The target is 2'-deoxynucleoside 5'-phosphate N-hydrolase 1, from the bacterial candidate phyla. Its binding site is a largely helical surface, with a hydrophobic middle bordered by polar side chains and loops.

Target sequence: MRLYLTHSTSYDYKNELYEPLKQTLGKEYDIFLPHEEHSEGVKSKDIISECDIVLAEVSQPSTGQGIELGWADSNNKPIICFYRTGSKVSSALRFITNNHIDYESSSDMIKKLYIEIEHLTN

The starting design is a 66-residue minibinder: QEERRRALAALARSPAGEELYERILQEYARMREERRRNGGSSPYSPEIPVAMFAFAFFYDELLQLQ

This is the structural model for those sequences.
Amino acid sequence: MRLYLTHSTSYDYKNELYEPLKQTLGKEYDIFLPHEEHSEGVKSKDIISECDIVLAEVSQPSTGQGIELGWADSNNKPIICFYRTGSKVSSALRFITNNHIDYESSSDMIKKLYIEIEHLTN
Amino acid sequence: QEERRRALAALARSPAGEELYERILQEYARMREERRRNGGSSPYSPEIPVAMFAFAFFYDELLQLQ
Repeated sequence: MRLYLTHSTSYDYKNELYEPLKQTLGKEYDIFLPHEEHSEGVKSKDIISECDIVLAEVSQPSTGQGIELGWADSNNKPIICFYRTGSKVSSALRFITNNHIDYESSSDMIKKLYIEIEHLTN
Repeated sequence: QEERRRALAALARSPAGEELYERILQEYARMREERRRNGGSSPYSPEIPVAMFAFAFFYDELLQLQ
């Protein structure tokens, strides 16, 4: 199971997103983290085309995330959108997935992601 | 650079900007449905719908400027 993570870089994603994922989902799944050092220069289009599920943290929109999601949808990849409770997310997301979850904490995020990944794979 | 982004945000909030955004999303949805009907194939370059979706996120990013 190969996962691709897309997110905005305008917040502390290393501590709020990468560390929790690496300690949990990353032990069970192969998660591509696009802004880690060994990931630099890798073509996201190609990695997305080979992944099984795209995980999209959409609390804050960014143009780069839109490019990645456009490729994910073009390749008919399942997309899980997740966001901090109360975030105003892009209205464009409704065209590419019905799978939207909100979270209140890192532990809540991880729990809900596990449930949704299991739902998509079973 | 900040002034340019603020000027673009003002245009995005205008009635013309909102209409353009809606048209892009409508066309994206149309192309997506056409691809679905054709078993995942399309007569268009895949970069075209990707660019449209990226524009929608650029628009949303601009609206967060205040």

All structures and outcomes here are computed, so each gain or loss in binding is a prediction rather than a measurement.

The binder meets the target through its second and third helices. On helix 2, Leu25 and Ala29 lie against target Phe95, while Tyr28, Arg32 and Arg35 converge on target Asp73. On helix 3, Val50, Phe53 and Phe57 cover the surface around target Gly66 and Gly70, and Asp60 and Glu61 reach the neighboring loops. Each step modifies the baseline, meaning the best design so far.

Step 1 makes three changes in helix 3, Pro46→Phe, Ala54→Thr and Asp60→Tyr, and predicted affinity decreases. Asp60 rests on target Pro61 and hydrogen-bonds to target Ser90, whereas tyrosine finds no lasting partner. Phe46 leaves target Trp71 for target Ser74 and Asn75. Thr54 adds a hydrogen bond to the backbone of target Ile67, apparently too little to compensate. The starting design remains the baseline.

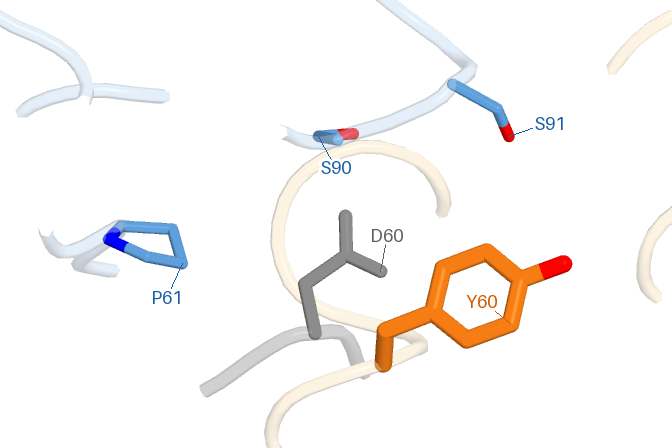
Asp60→Tyr beside target Pro61, Ser90 and Ser91, with the old side chain gray, the new one orange and target residues blue. Each close-up shows one of several predicted models, with close polar atoms joined by dashes; the text follows the consensus of the predictions, so the two can differ.

Step 2 combines Ala10→Glu, Tyr21→Lys, Pro49→Ala and Met52→Leu, leaving predicted affinity about the same. Lysine, also a hydrogen-bond donor, preserves the bond that Tyr21 makes from helix 2 to target Ser91. The other positions have little or no contact before or after, which fits the neutral result. The changes are not kept.

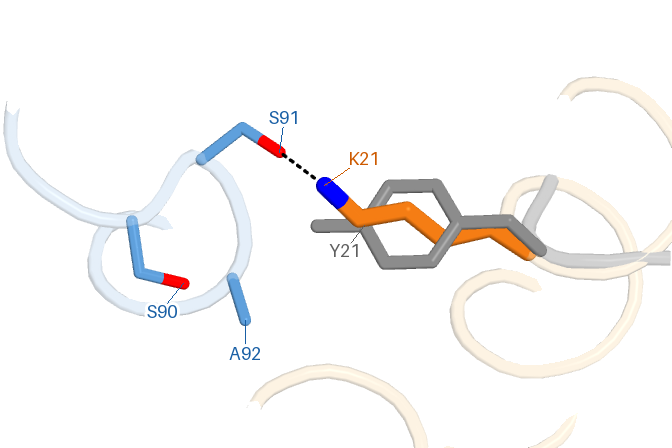
Tyr21→Lys near target Ser90, Ser91 and Ala92.

In step 3, Leu25→Trp, Arg35→Asn, Phe58→Tyr and Glu61→Asn are together expected to hurt badly. The variant cannot be placed reliably, so only the old contacts offer clues. Asparagine is shorter than arginine and uncharged, and cannot reproduce the salt bridge to target Asp73. Tryptophan may also crowd target Ala92 and Phe95, where Leu25 fits. The baseline stands.

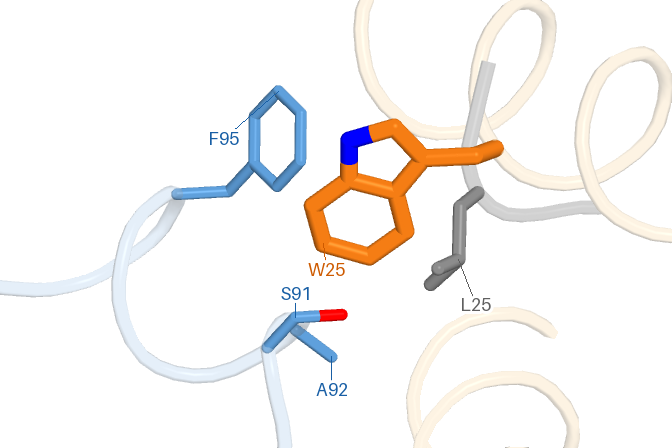
Leu25→Trp with target Ser91, Ala92 and Phe95.

With Ala29→Tyr, Phe58→His and Glu61→Phe, step 4 underperforms in silico by a wide margin. Glu61 hydrogen-bonds to both the backbone and side chain of target Thr63; phenylalanine can do neither and leans on target Pro61. His58 only grazes the threonine that Phe58 covers. Tyr29 still meets target Phe95, but Arg32 loses its hold there, perhaps displaced by the larger ring. All three changes are dropped.

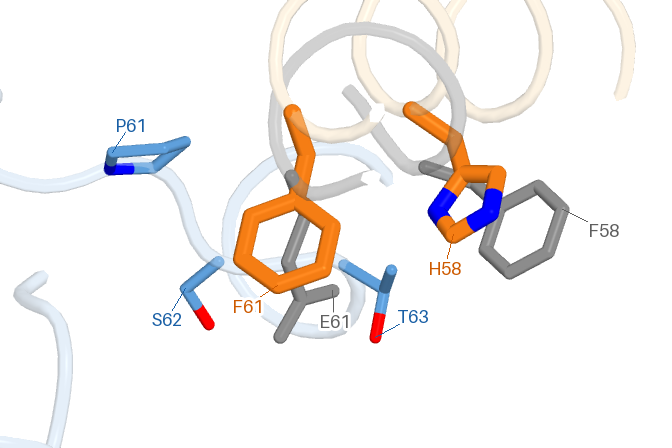
Glu61→Phe and Phe58→His alongside target Pro61, Ser62 and Thr63.

Step 5 introduces Arg32→Val, Gly40→Tyr and Ala54→Leu. Predicted affinity decreases sharply, with no dependable model of the complex, and the set is discarded. Arg32 links target Asp73 to the backbone of target Phe95, a job that needs length, charge and hydrogen-bond donors, all absent from valine. Leucine may also be too large for Ala54's place against target Ile67. Gly40, in a loop, has no steady contact to lose.

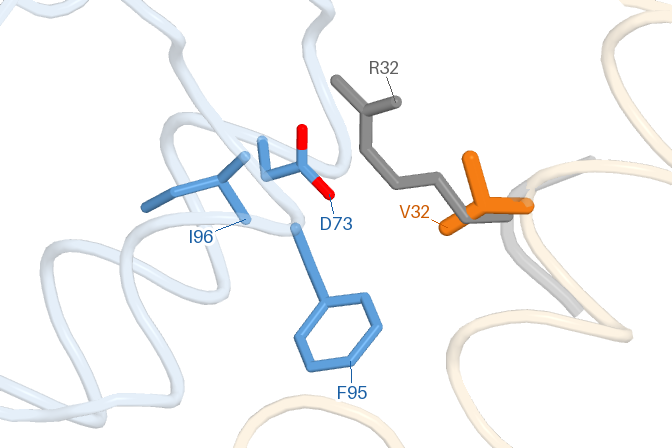
Arg32→Val, overlaid on the baseline pose, with target Asp73, Phe95 and Ile96.

The step 6 changes, Tyr21→Asp, Ala29→Arg, Arg35→Tyr and Pro46→Leu, are expected to hurt considerably. Tyr35 gives up the salt bridge to target Asp73 and Leu46 leaves target Trp71, both settling against target Ser74. Asp21 loses the bond to target Ser91. Arg29 gains a hydrogen bond to the backbone of target Phe95 while Arg32 loses its own, suggesting an exchange with no net benefit. Nothing carries forward.

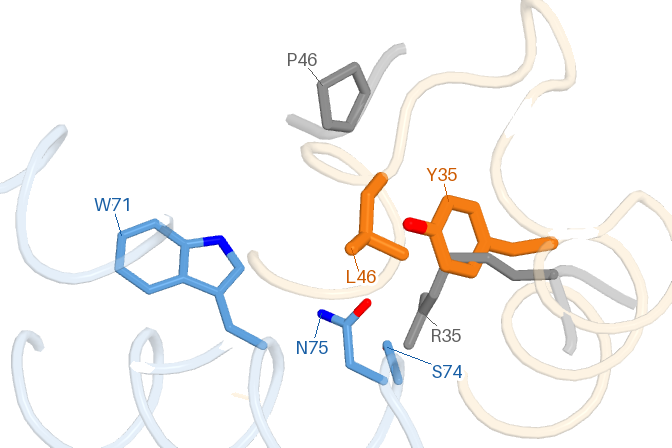
Arg35→Tyr and Pro46→Leu near target Trp71, Ser74 and Asn75, with the old binder overlaid on the new pose.

Step 7 tries Val50→Ile, Asp60→Glu and Glu61→Pro, and strongly underperforms in silico. No trustworthy pose emerges, and the baseline is retained. Proline removes the carboxylate that engages target Thr63 and may distort helix 3. The other changes look conservative, but Val50 sits among target Ile67, Gly70 and Trp71, where even an extra carbon might be awkward.

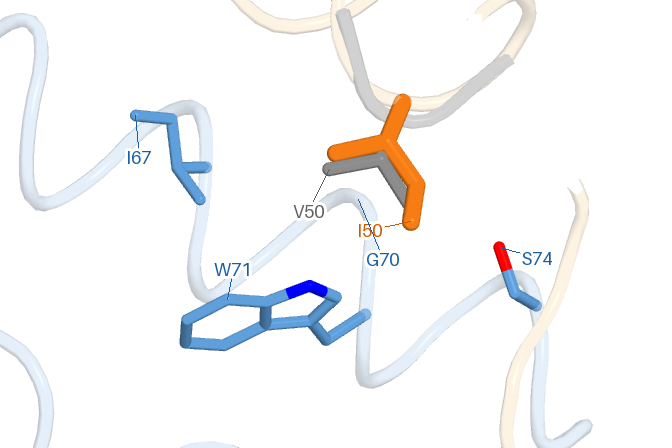
Val50→Ile among target Ile67, Gly70, Trp71 and Ser74.

After Tyr21→Glu, Phe53→Arg and Glu61→Tyr in step 8, predicted affinity decreases steeply. The variant's placement is uncertain, and it is set aside. Phe53 occupies the middle of the site, against target Gly66, Leu69, Gly70, Ala92 and Ile96, none of which can balance a buried positive charge. Losing the glutamate beside target Thr63 may contribute too.

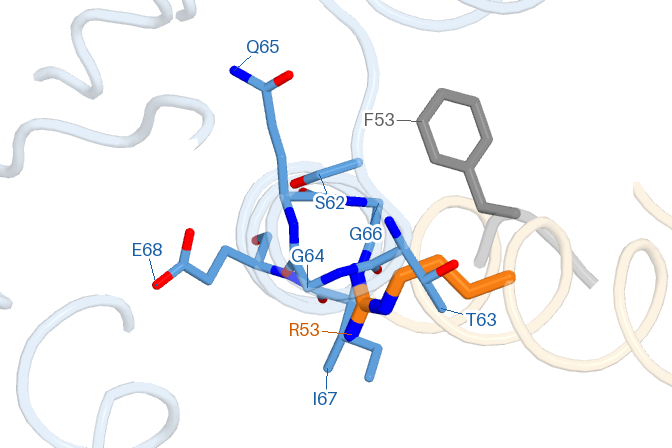
Phe53→Arg, overlaid on the baseline pose, beside the target stretch from Ser62 to Glu68.

Step 9 brings Tyr28→Leu, Val50→Lys and Phe57→Leu, a combination expected to hurt severely. Leucine cannot make Tyr28's hydrogen bond to target Asp73, and lysine puts a charge where valine meets target Ile67 and Trp71. Phe57's broad contact, which includes target Leu69 and Leu93, may also shrink. Without a reliable pose these remain possibilities, and the baseline is unchanged.

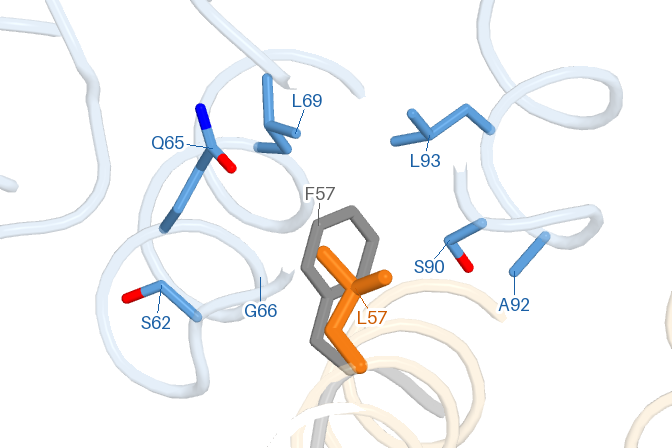
Phe57→Leu with surrounding target residues, including Gly66, Leu69 and Leu93.

Arg32→Thr, Phe53→Asn and Phe57→Leu make up step 10, which greatly underperforms in silico. It yields no convincing complex and is not adopted. Threonine cannot form the salt bridge with target Asp73, while asparagine offers a polar amide to the hydrophobic patch around target Leu69 and Ile96. Both contacting helices are plausibly weakened at once.

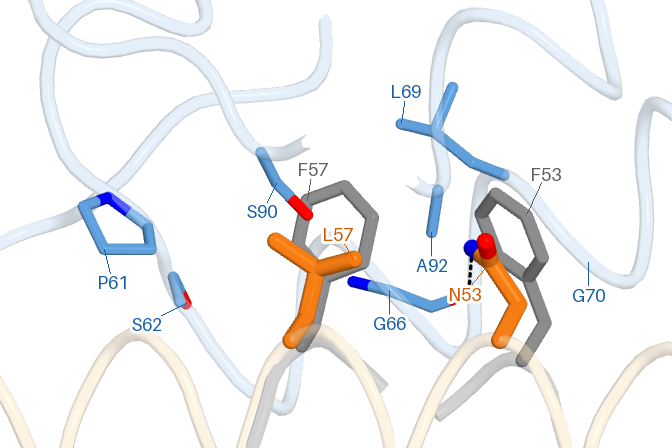
Phe57→Leu and Phe53→Asn facing target residues that include Gly66, Leu69, Gly70 and Ala92.

In step 11 the changes are Arg32→Val, Phe53→Ile, Phe57→Asn and Phe58→Asn, and predicted affinity decreases drastically. The arginine that pairs with target Asp73 disappears, along with the aromatic rings covering the site from target Thr63 to target Ile96. Isoleucine is still hydrophobic, but its branch near the backbone may fit poorly. The pose is unresolved, and the baseline stays.

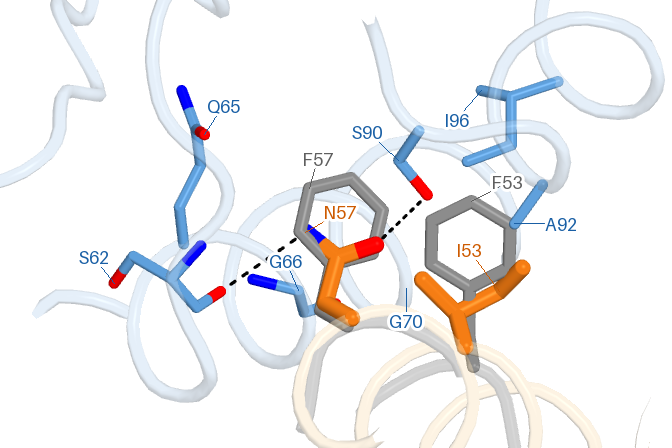
Phe57→Asn and Phe53→Ile near target residues including Gly66, Gly70, Ala92 and Ile96.

Step 12, with Ala29→Met, Arg35→Leu and Glu47→Lys, is expected to hurt a great deal. The original residues touch target Phe95, Asp73 and Trp71, respectively. Leucine's inability to form a salt bridge is the clearest chemical loss, although added bulk at position 29 or charge reversal at 47 could matter. The new contacts cannot be established, and the changes are left behind.

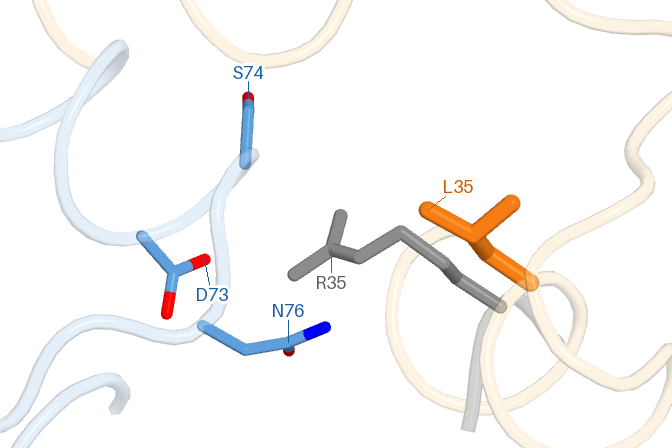
Arg35→Leu beside target Asp73, Ser74 and Asn76.

Step 13 combines Arg23→Ala, Phe53→Met and Phe57→Gly, and predicted affinity increases. Flexible, hydrophobic methionine keeps the contacts with target Gly66, Gly70, Ala92 and Ile96. Gly57 surrenders nearly all of the ring's packing, and position 23 stays off the interface. Elsewhere, Arg32 gains packing and a backbone hydrogen bond at target Ile96, Glu61 reaches target Pro61, and Tyr21 loses its bond to target Ser91. Less bulk may let the helices settle differently, but no single change can be credited. All three enter the baseline.

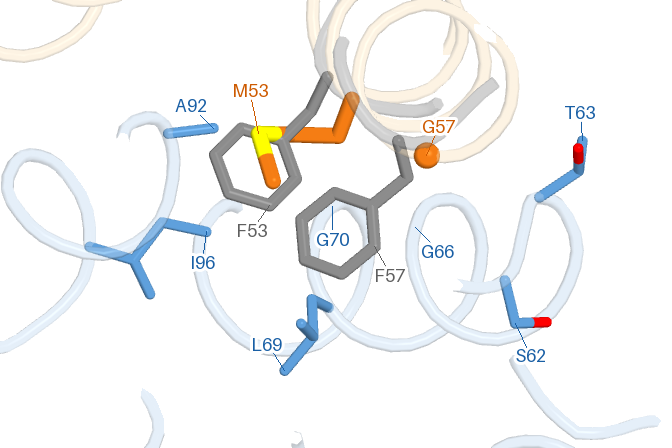
Phe53→Met and Phe57→Gly with target residues including Ser62, Gly66, Gly70 and Ile96.

With Glu19→Ala, Ser45→Pro and Ile48→Ala, step 14 roughly matches the new baseline in silico. None of these positions holds a steady contact in either form. Nearby, Pro46 and Glu47 leave target Trp71, while the Pro46 backbone bonds to target Ser74 and Met53 picks up target Leu69. These shifts may cancel out, and the step 13 design is retained.

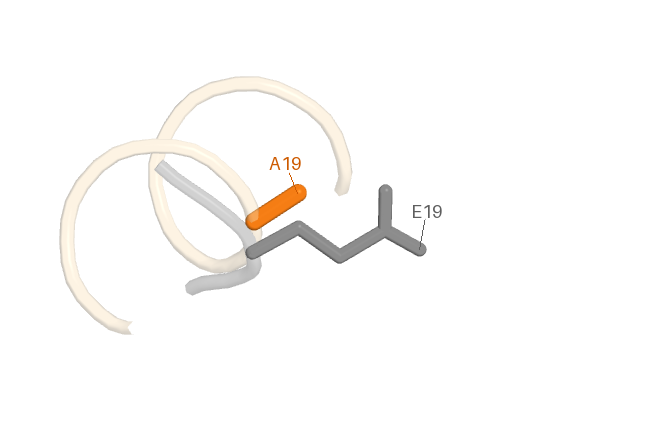
Glu19→Ala, with no target residue close enough to draw.

Step 15 applies Arg32→Tyr, Pro46→Val, Met53→Ile and Phe58→Ala, which are expected to hurt substantially. No credible pose is found, and the set is dropped. Tyrosine lacks the charge that pairs with target Asp73, and alanine offers little packing against target Thr63. Isoleucine at 53 again accompanies a large predicted loss, but so does replacing Arg32, and their effects cannot be separated.

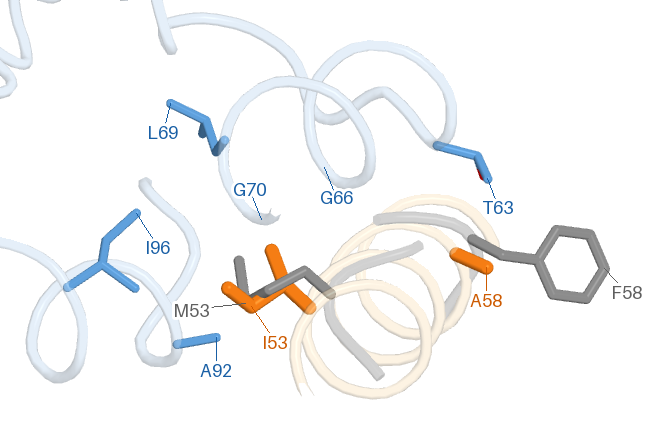
Met53→Ile and Phe58→Ala near target residues including Thr63, Gly66, Leu69 and Ile96.

Carrying Ser45→Pro, Pro46→Ala, Pro49→Leu and Leu65→Val, step 16 outperforms the baseline in silico. Ala46 rests on target Trp71 as proline does, the other new residues make no steady contact, and Gln64 loses a hydrogen bond to target Gln60. The contacts do not explain the gain. Removing prolines from helix 3 and placing one just before it may favor the helix. This variant becomes the baseline.

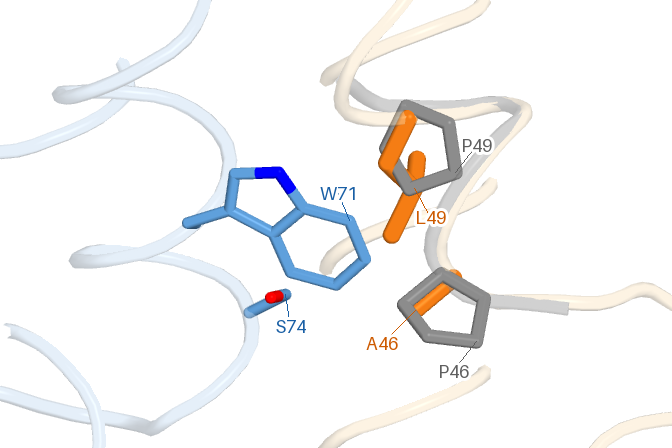
Pro46→Ala and Pro49→Leu beside target Trp71 and Ser74.

Step 17 introduces Glu19→Ala, Ser41→Arg and Ala56→Phe, and the set is expected to help. On helix 3, Ala56 scarcely reaches target Ala92, whereas phenylalanine spans the gap and packs against it. Positions 19 and 41 remain without steady partners, so the added hydrophobic contact is the likeliest explanation, though it is not tested alone. All three changes carry forward.

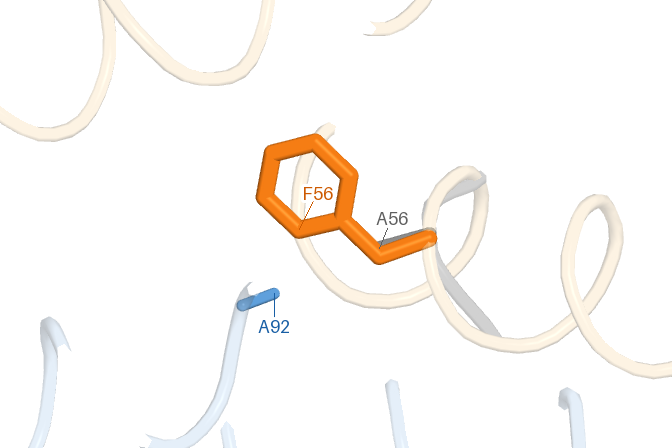
Ala56→Phe next to target Ala92.

In step 18, with Tyr21→Phe, Arg41→Ser, Pro43→Ser and Ala46→Pro, predicted affinity decreases. Position 21 makes only glancing contact either way. Pro46 leaves target Trp71, as it does in step 14, where it also follows Pro45. The baseline's contacts from the Gly40 backbone to target Asn76 and from Leu49 to target Ser74 also vanish, suggesting that the loop and the start of helix 3 shift. The changes are not kept.

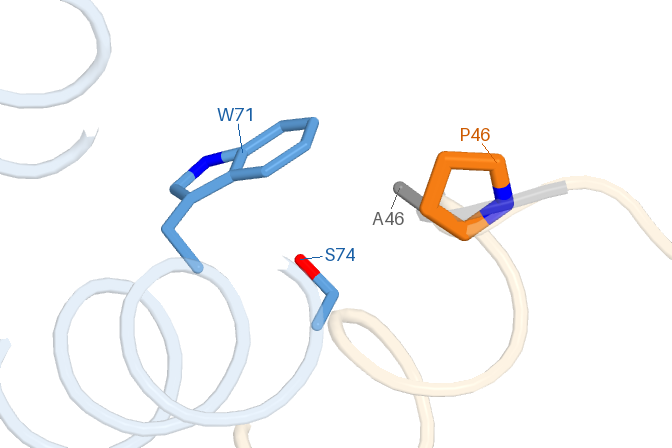
Ala46→Pro with target Trp71 and Ser74.

The best design is the one from step 17, which far outperforms the start in silico. It carries Glu19→Ala, Arg23→Ala, Ser41→Arg, Ser45→Pro, Pro46→Ala, Pro49→Leu, Phe53→Met, Ala56→Phe, Phe57→Gly and Leu65→Val.

Final sequence: QEERRRALAALARSPAGEALYEAILQEYARMREERRRNGGRSPYPAEILVAMMAFFGFYDELLQVQ

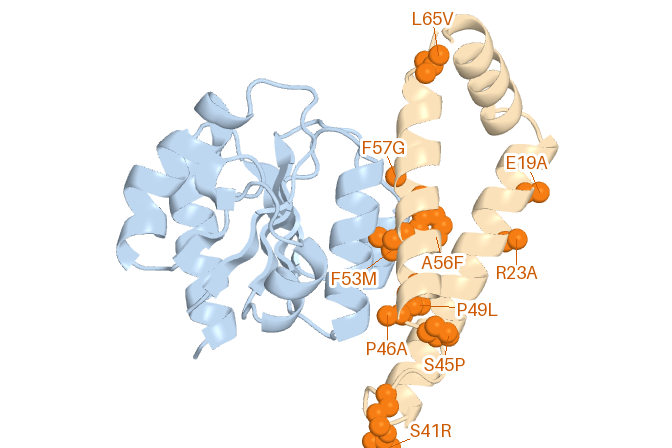
The final complex, with the target pale blue, the binder pale orange and side chains that differ from the start shown as orange spheres.

The predictions favor a hydrophobic center with polar anchors on either side, although every step bundles changes and individual preferences remain inferences. On helix 2, this means Tyr28, Arg32 and Arg35 around target Asp73, with leucine at 25 and a small residue at 29 against target Phe95. On helix 3, it means compact Val50 and Ala54 against target Ile67, flexible Met53 over the target's glycines, and Phe56 on target Ala92. Position 57 needs no large ring when methionine occupies 53.

At the edges, the favored design keeps Asp60 bonded to target Ser90, Glu61 and Phe58 on target Thr63, and Ala46, following Pro45, against target Trp71. The predictions argue against removing either anchoring arginine, giving up the carboxylate at 61, or placing charged or polar side chains at 50 and 53.